# Design review: a minibinder for a VLRF1 release factor domain protein

The starting design is a 63-residue minibinder combining β-strands with helical structure. Modelling finds no settled position for it on its target, an Actinobacteria/chloroflexi VLRF1 release factor domain-containing protein.

Target sequence: MAVNDGSTTRVAFVSGDRLAGWVERFSTAHGTPVLTDVDGGLQLGAPDGAVALLQPPWPADGRPGRGSDVLARLISLAGQPRCIGAVLVRRGGYSVAVIRDGEILASKTGTGRIQGRPSTGGSSQQRMARRRANQADALAGVVAEHAARIFADHRVEYVAPGGDRPLLELVLAEPALKRYAALARLRFLDVPDPKAAALKTAAAQACAVRILVTDPLP

Starting binder sequence: MRYRLLKLKAWEDKKDGELIYRYRATIRDLETGEIIKAKGYTISEDFLALPPTPEELEEIVKQ

This is the structural model for those sequences.
């Protein structure tokens, strides 16, 4: 069971080339696990009750991992070069990037400060609501134009979303991103602020195996 | 035991070209009921596979 029902939840992001070492440390701590293919990844069930779910950063999508066992195939899949277009947007700022092998190939970071259209008429509440909506639409357009420009120079295969979900959907609905909105979306990137420093963390996590650990009860 | 780990997120990163292990932790203070959010890094990869010990939790909270 991957759902946390109030118990401790641990999440780690581990590159494919370090995954074997991680599994060894898990096995040393919890006992030799039983490995089971499950929907969305590889489950390790340890004799002490610990469970780990290892989730690849992308689907096989016609390029399965190779190897003699399920762990080797997961490592192989996670080690494949995949080109990702990341779109991270909040009202405070945005980052768009092209990511491959945990590295940023191109990026644009900016503020959420958009010169808004004049707003006239109505009550203060109506005027403020229109201004916020106009600012969100304007931000979405700016982010989409930047994303389209930098994605065009690369063979982007996936979109990795992040930030504020309503704003992200506005961005992905922009005409400039029509071809990329049709691509498969990878897991949502959990970064607190889409600034340049957070983008490095997002790039590494986007290409890593995500591991969800449920520890045994004390 | 004063502190209970509710969530831990850990990942590999680099600092000055050296491999480090960053984390973000959500901890409940069992004496006050308060939720503590903490972040940091270590050179030990143990946090990727193992939960913090109670002593390590106290150190995380102190920072």
């Amino acid at each position: 069971m991957a759902v946390n029902d109030g118990s401790t939840t641990r999440v780690a992001f581990v590159s494919g080339d370090r995954l074997a070492g991680w599994v060894e440390r898990f096995s040393t701590a919890h006992g030799t696990p039983v490995l089971t293919d499950v929907d969305g990844g590889l489950q390790l069930g340890a004799p002490d009750g610990a469970v780990a779910l290892l989730q690849p950063p992308w689907p096989a999508d016609g390029r399965p991992g190779r190897g003699s066992d399920v762990l080797a195939r997961l490592i192989s899949l996670a080690g494949q070069p995949r080109c990702i277009g990341a779109v991270l947007v909040r009202r405070g700022g945005y980052s768009v990037a092209v990511i491959r092998d945990g590295e940023i190939l191109a990026s644009k970071t900016g503020t959420g400060r958009i010169q808004g259209r004049p707003s006239t008429g109505g009550s203060s509440q109506q005027r403020m609501a229109r201004r916020r909506a106009n600012q969100a639409d304007a931000l979405a357009g700016v982010v989409a134009e930047h994303a389209a420009r930098i994605f065009a120079d690369h063979r982007v295969e996936y979109v990795a979303p992040g930030g504020d979900r309503p704003l992200l959907e506005l961005v992905l609905a922009e005409p400039a991103l029509k071809r990329y909105a049709a691509l498969a979306r990878l897991r949502f990137l959990d970064v607190p602020d889409p600034k340049a420093a957070a983008l490095k963390t997002a790039a590494a996590q986007a290409c890593a195996v995500r591991i969800l650990v449920t520890d045994p009860l004390p | 035991m004063r502190y209970r780990l509710l969530k831990l997120k850990a990942w590999e990163d680099k600092k000055d070209g050296e491999l480090i292990y960053r984390y973000r932790a959500t901890i409940r203070d069992l004496e006050t009921g308060e939720i503590i959010k903490a972040k940091g890094y270590t050179i030990s990869e143990d946090f990727l596979a193992l939960p913090p010990t109670p002593e390590e939790l106290e150190e995380i909270v102190k920072q």

All structures and changes in binding here are predictions, not measurements. Each round edits the template, meaning the best design so far.

## Round 1: P51E

For the P51E variant, predicted binding stays about the same. A glutamate replaces a proline in a binder loop, but neither version docks reliably, so there are no contacts to compare. The starting design remains the template.

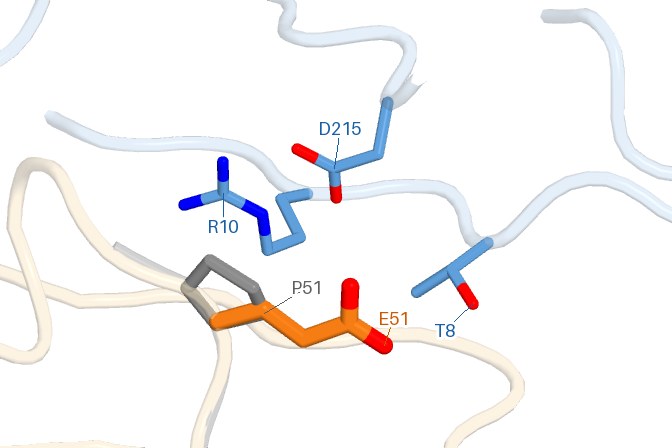
P51E is shown with target Thr8, Arg10 and Asp215, with the old side chain gray, the new one orange and target residues blue. Dashes in these pictures mark polar contacts in a single prediction; some don't hold up in repeat predictions, and the text doesn't count them.

## Round 2: I27V and P51E

Modelled binding by the I27V/P51E variant resembles that of the template. Val27, in the binder's second strand, makes no lasting target contact. Binder Glu51 lies near target Asp215, a pairing of negative charges that offers no attraction. Neither edit is kept.

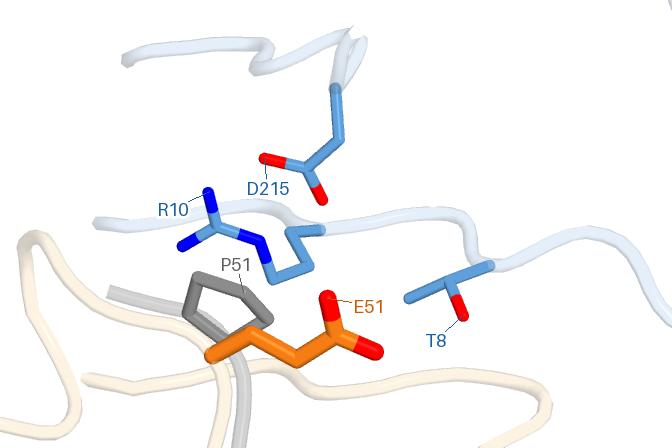
P51E is shown with target Thr8, Arg10 and Asp215.

## Round 3: L8T and L48Y

Introduced together, L8T and L48Y are predicted to be roughly neutral for binding. The binder gains a small polar side chain in its first strand and an aromatic one in its first helix, yet its placement remains too uncertain to interpret. The template stands.

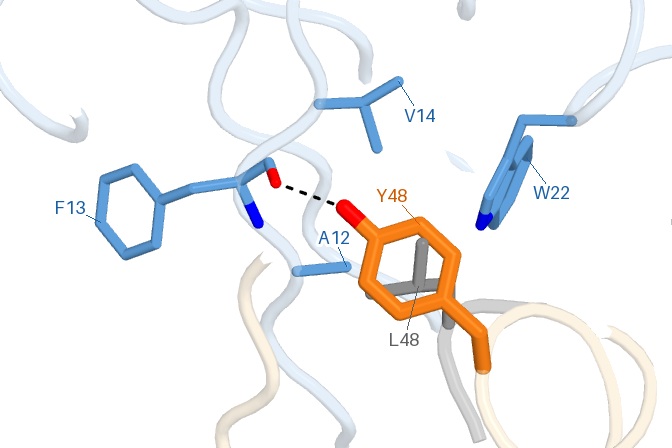
L48Y is shown with target Ala12, Phe13, Val14 and Trp22.

## Round 4: K7S and A49M

The variant with K7S and A49M is a stronger predicted binder than the template. It also settles into a defined position. Met49, in the binder's first helix, lies against target Trp22, Arg25 and Phe26, and its backbone hydrogen-bonds to target His30. Ser7, in the binder's first strand, only grazes target Thr9.

A long, flexible methionine can fit against aromatic rings beyond an alanine's reach. Removing binder Lys7 might also help on this arginine-rich face, and the round cannot separate the effects. Both edits enter the template.

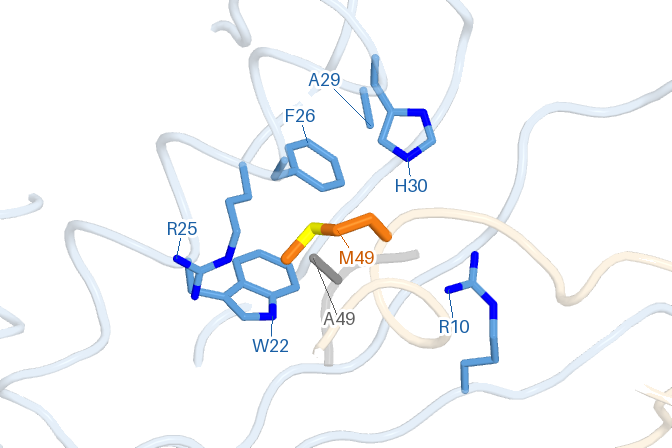
A49M is shown with target Trp22, Arg25, Phe26 and His30.

## Round 5: E12N

Between E12N and the template, the predicted advantage goes to the template. Glu12, in the binder's first strand, rests against target Val14 and Arg18, hydrogen-bonds to Ser15 and forms a salt bridge with Arg18. Asparagine is shorter and uncharged, and the variant no longer docks reliably, plausibly because that polar anchor is gone. Glu12 stays.

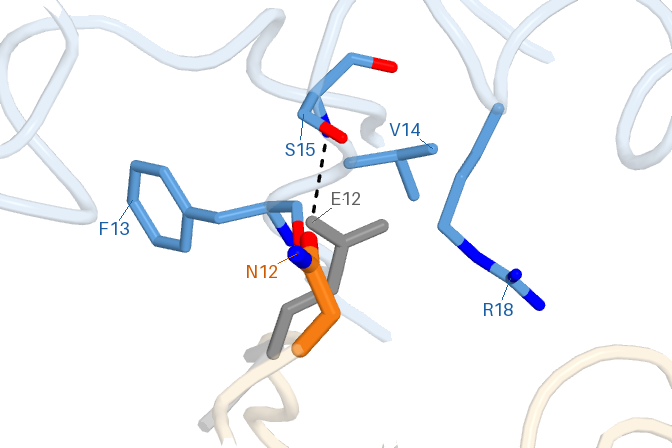
E12N is shown with target Val14, Ser15 and Arg18.

## Round 6: M49S

For the M49S variant, binding is expected to deteriorate. Serine seems too small and polar to cover target Trp22, Arg25 and Phe26 as methionine does, and the binder loses its defined position. Binder Ser7 is still present, so Met49 appears to matter in its own right, and it is retained.

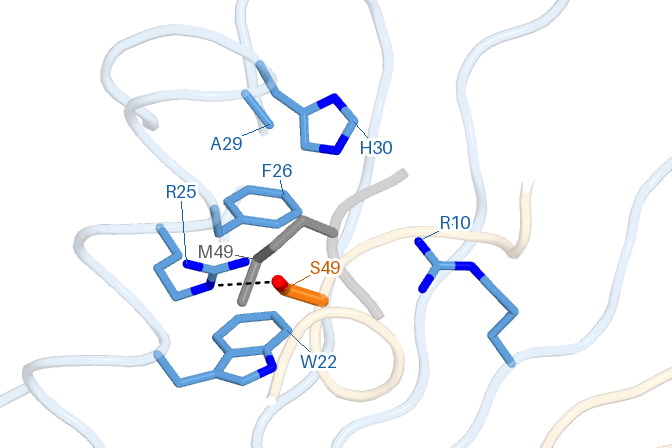
M49S is shown with target Trp22, Arg25, Phe26 and His30.

## Round 7: K9E

Computed binding by the K9E variant surpasses that of the template. The local contacts do not explain this. Lys9, in the binder's first strand, touches target Phe13, forms a salt bridge with Asp190 and hydrogen-bonds to Gln205, whereas Glu9 puts a like charge beside that aspartate.

Elsewhere, the backbone of binder Leu48 switches its hydrogen bond from target Arg10 to Trp22, and binder Pro51 comes against Arg10. Binder Glu12 loses its bond to target Ser15, and binder Leu19 leaves target Arg18. The gain may come from this reseating. K9E is carried forward.

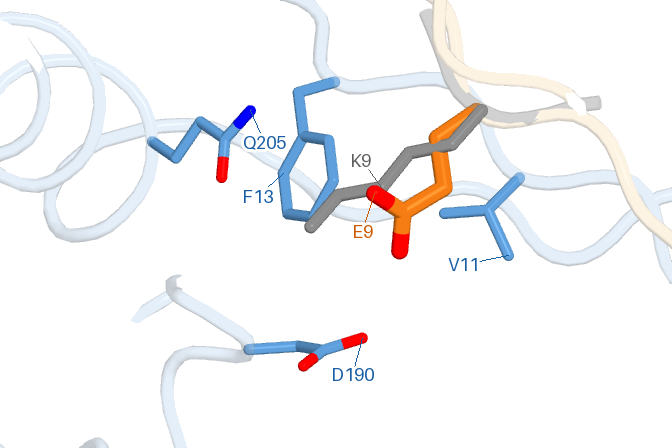
K9E is shown with target Phe13, Asp190 and Gln205.

## Round 8: P51E

Introduced into the current template, P51E is a predicted improvement for binding. The binder loop trades proline's contact with target Arg10 for a hydrogen bond from Glu51 to target His30. Binder Glu9 moves away from target Asp190 and onto Phe13, while binder Glu12 and Leu19 regain target Ser15 and Arg18, respectively. Binder Leu48 leaves target Ala12, and binder Met49 loses a backbone bond to target Arg10.

The same edit is neutral in round 1, which suggests that it helps only once the binder is seated. P51E joins the template.

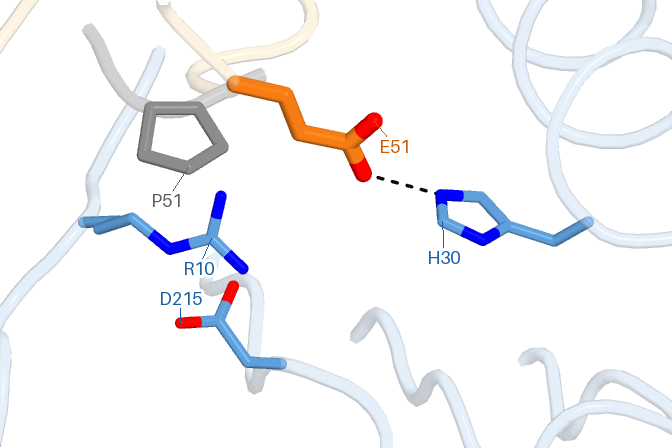
P51E is shown with target Arg10, His30 and Asp215.

## Round 9: I43N

As a variant of the template, I43N is predicted to be about as effective a binder. Neither isoleucine nor the more polar asparagine holds a target contact from this binder loop, which fits the tie. The template is unchanged.

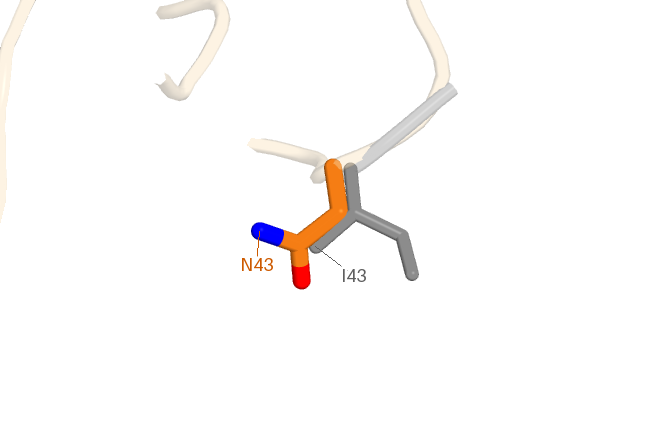
I43N is shown with no target residue close enough to draw.

## Round 10: L8W

L8W against the template gives a large predicted advantage to the template. Binder Leu8 makes backbone-to-backbone hydrogen bonds with target Thr9 and Val11, pairing the binder's first strand with a target strand. With tryptophan, no dependable arrangement emerges. Its backbone could form the same bonds, so the bulky ring probably disturbs the pairing or the binder's own fold. The edit is dropped.

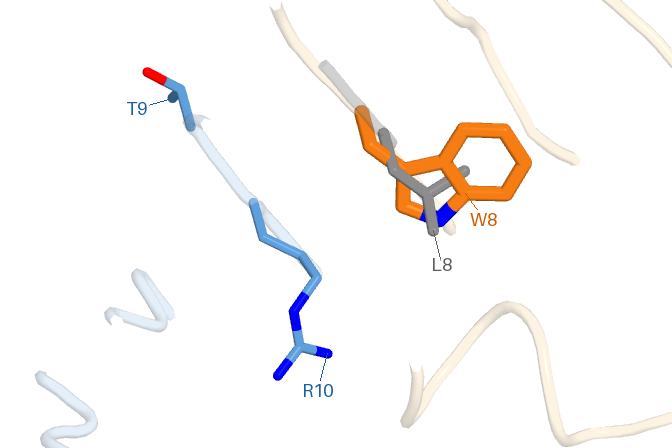
L8W is shown with target Thr9 and Arg10.

## Round 11: I27F and L48F

For the I27F/L48F variant, predicted binding deteriorates sharply. Binder Phe48 gives up leucine's backbone bond to target Trp22 for one to Arg10, and covers target Arg10, Val11, Ala12 and Val213. Binder Leu50 loses most of that same patch. Binder Leu8 and Met49 gain contacts with target Arg10 and His30, respectively, while binder Glu9 returns toward target Asp190.

Phe48 may simply displace a better-suited neighbour. Binder Phe27 stays off the target but could strain the fold, so neither edit takes the blame alone. Both are discarded.

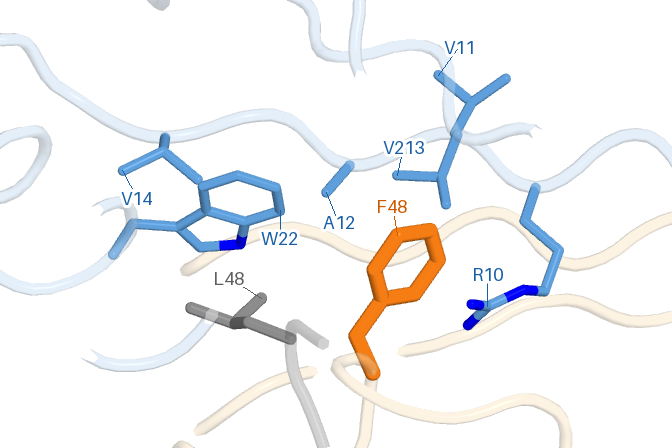
L48F is shown with target Arg10, Val11, Ala12, Trp22 and Val213.

## Round 12: L50P

Modelled binding by the L50P variant trails far behind that of the template. From its loop, binder Leu50 nestles against target Arg10, Val11, Ala12 and Val213, with a backbone hydrogen bond to Arg10. Proline merely brushes that arginine.

The bonds from binder Leu48 to target Trp22 and from binder Glu51 to target His30 also disappear, and Glu51 ends up near target Asp215. Proline's short, rigid ring probably both vacates the patch and reshapes the loop. Leu50 stays.

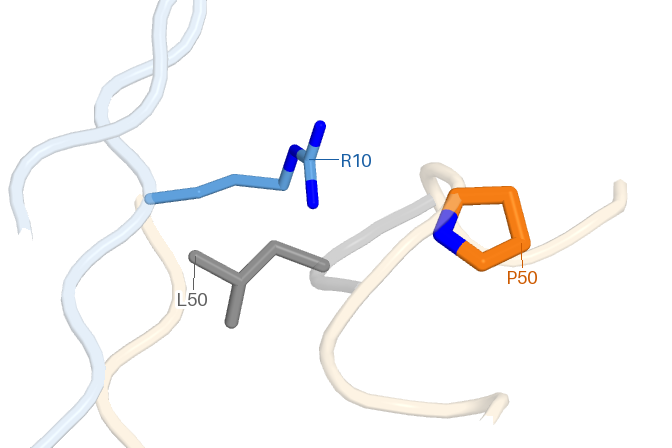
L50P is shown with target Arg10, with the old binder laid onto the new pose.

## Round 13: E9Q and P52I

Together, E9Q and P52I are a predicted setback for binding. Binder Gln9 hydrogen-bonds to target Asp190, replacing glutamate's contact with target Phe13. Binder loop position 52 has no stable target contact before or after, although losing proline could loosen the loop. Either edit may be responsible, and neither is kept.

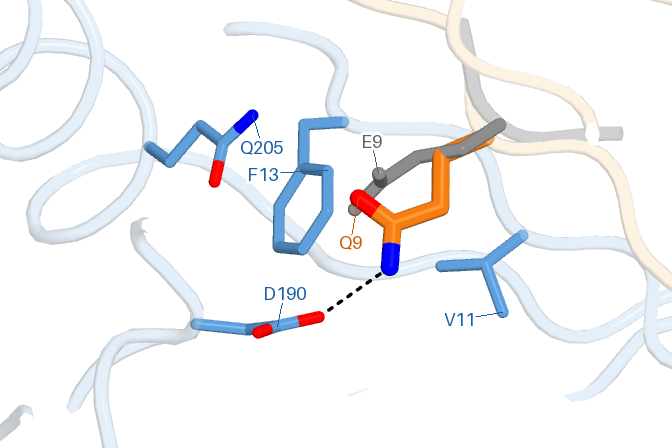
E9Q is shown with target Phe13, Asp190 and Gln205.

## Round 14: E12M and L50V

The variant with E12M and L50V is a much weaker predicted binder than the template. Binder Met12 lies along target Val14, Ser15 and Arg18, but lacks glutamate's hydrogen bond and salt bridge. Binder Val50, shorter than leucine, only skims target Arg10, Ala29, His30 and Asp215.

Binder Leu8, Phe47 and Leu48 pick up contacts with target Arg10, while the hydrogen bonds to target Trp22 and His30 are lost. Both edits plausibly cost something, in unknown shares. The template stands.

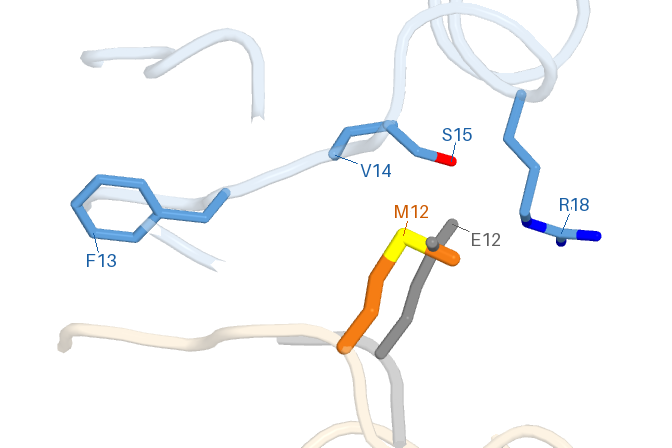
E12M is shown with target Val14, Ser15 and Arg18.

## Round 15: W11L and E45Q

Comparing W11L/E45Q with the template, the prediction favors the template by a wide margin. Trp11, in the binder's first strand, leans on target Phe13 and Thr201. Glu45, in its first helix, forms a salt bridge with target Arg25. With the broad ring and the charge both removed, the binder has no clear placement. The losses cannot be weighed separately, and both edits are dropped.

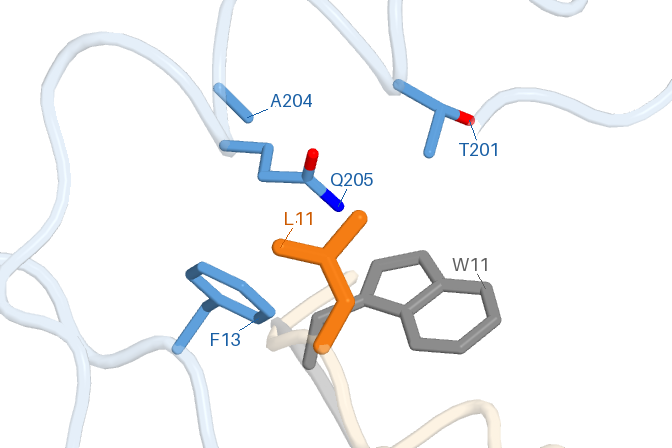
W11L is shown with target Phe13, Thr201, Ala204 and Gln205.

## Round 16: L5Q

For the L5Q variant, computed binding weakens. Leu5, early in the binder's first strand, touches target Thr8 and bonds to it through the backbone. Glutamine makes only glancing contact with target Thr8 and Arg10. A polar side chain may support this end of the strand less well. Leu5 is retained.

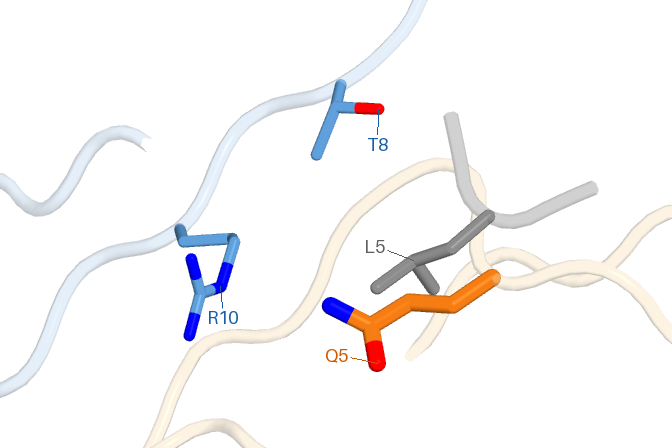
L5Q is shown with target Thr8 and Arg10.

## Round 17: I43N and Q63R

Predicted binding by the I43N/Q63R variant surpasses that of the template. Neither binder position holds a target contact before or after, and binder Leu5 loses its contacts with target Thr8, so the interface offers no explanation. Since I43N alone ties with this same template in round 9, the gain likely depends on Q63R at the binder's C-terminus, alone or in combination. Both edits are kept.

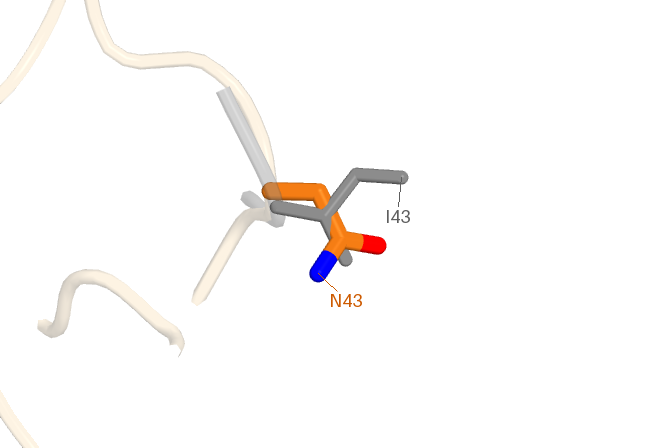
I43N is shown with no target residue near enough to include.

## The final design

The best design carries K7S, K9E, I43N, A49M, P51E and Q63R. It is predicted to bind far better than the start, with a confidently modelled interface.

Final binder sequence: MRYRLLSLEAWEDKKDGELIYRYRATIRDLETGEIIKAKGYTNSEDFLMLEPTPEELEEIVKR

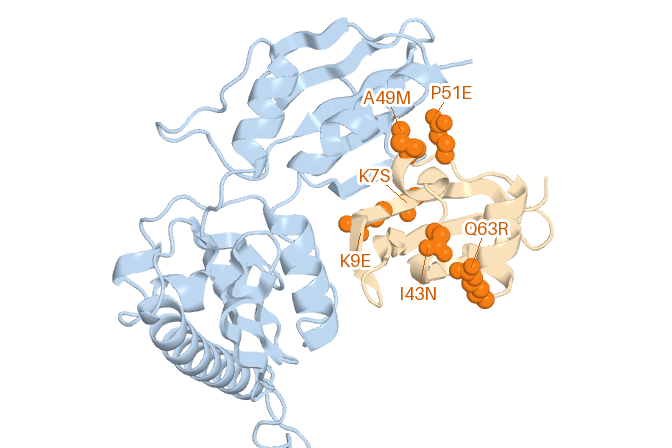
The final complex is shown with the target pale blue, the binder pale orange and side chains that differ from the start as orange spheres.

## What this target wants from a binder

The predictions favor a paired strand, with the backbones of binder Leu6, Leu8 and Ala10 bonded along target Thr9, Val11 and Phe13. Beside it, they favor a glutamate at binder position 12 for target Ser15 and Arg18. Binder Glu9 and Trp11 both meet target Phe13, and glutamate at position 9 outperforms lysine despite giving up a salt bridge.

Further along the binder, they favor a long hydrophobic side chain at position 49 for target Trp22, Arg25 and Phe26, and leucine at 50 for target Arg10, Val11, Ala12 and Val213. Binder Leu48 covers target Val14 and Trp22, while the acidic binder residues Glu45 and Glu51 engage target Arg25 and His30, respectively. Support for binder Trp11, Glu45 and Leu48 is less direct, since they change only in paired edits.

The predictions argue against tryptophan at binder position 8, proline at 50, serine at 49, glutamine at 5, loss of the charge at 12, and phenylalanines at 27 and 48 together. They favor preserving the strand pairing and the neighbouring hydrophobic contacts over any new contact that displaces them.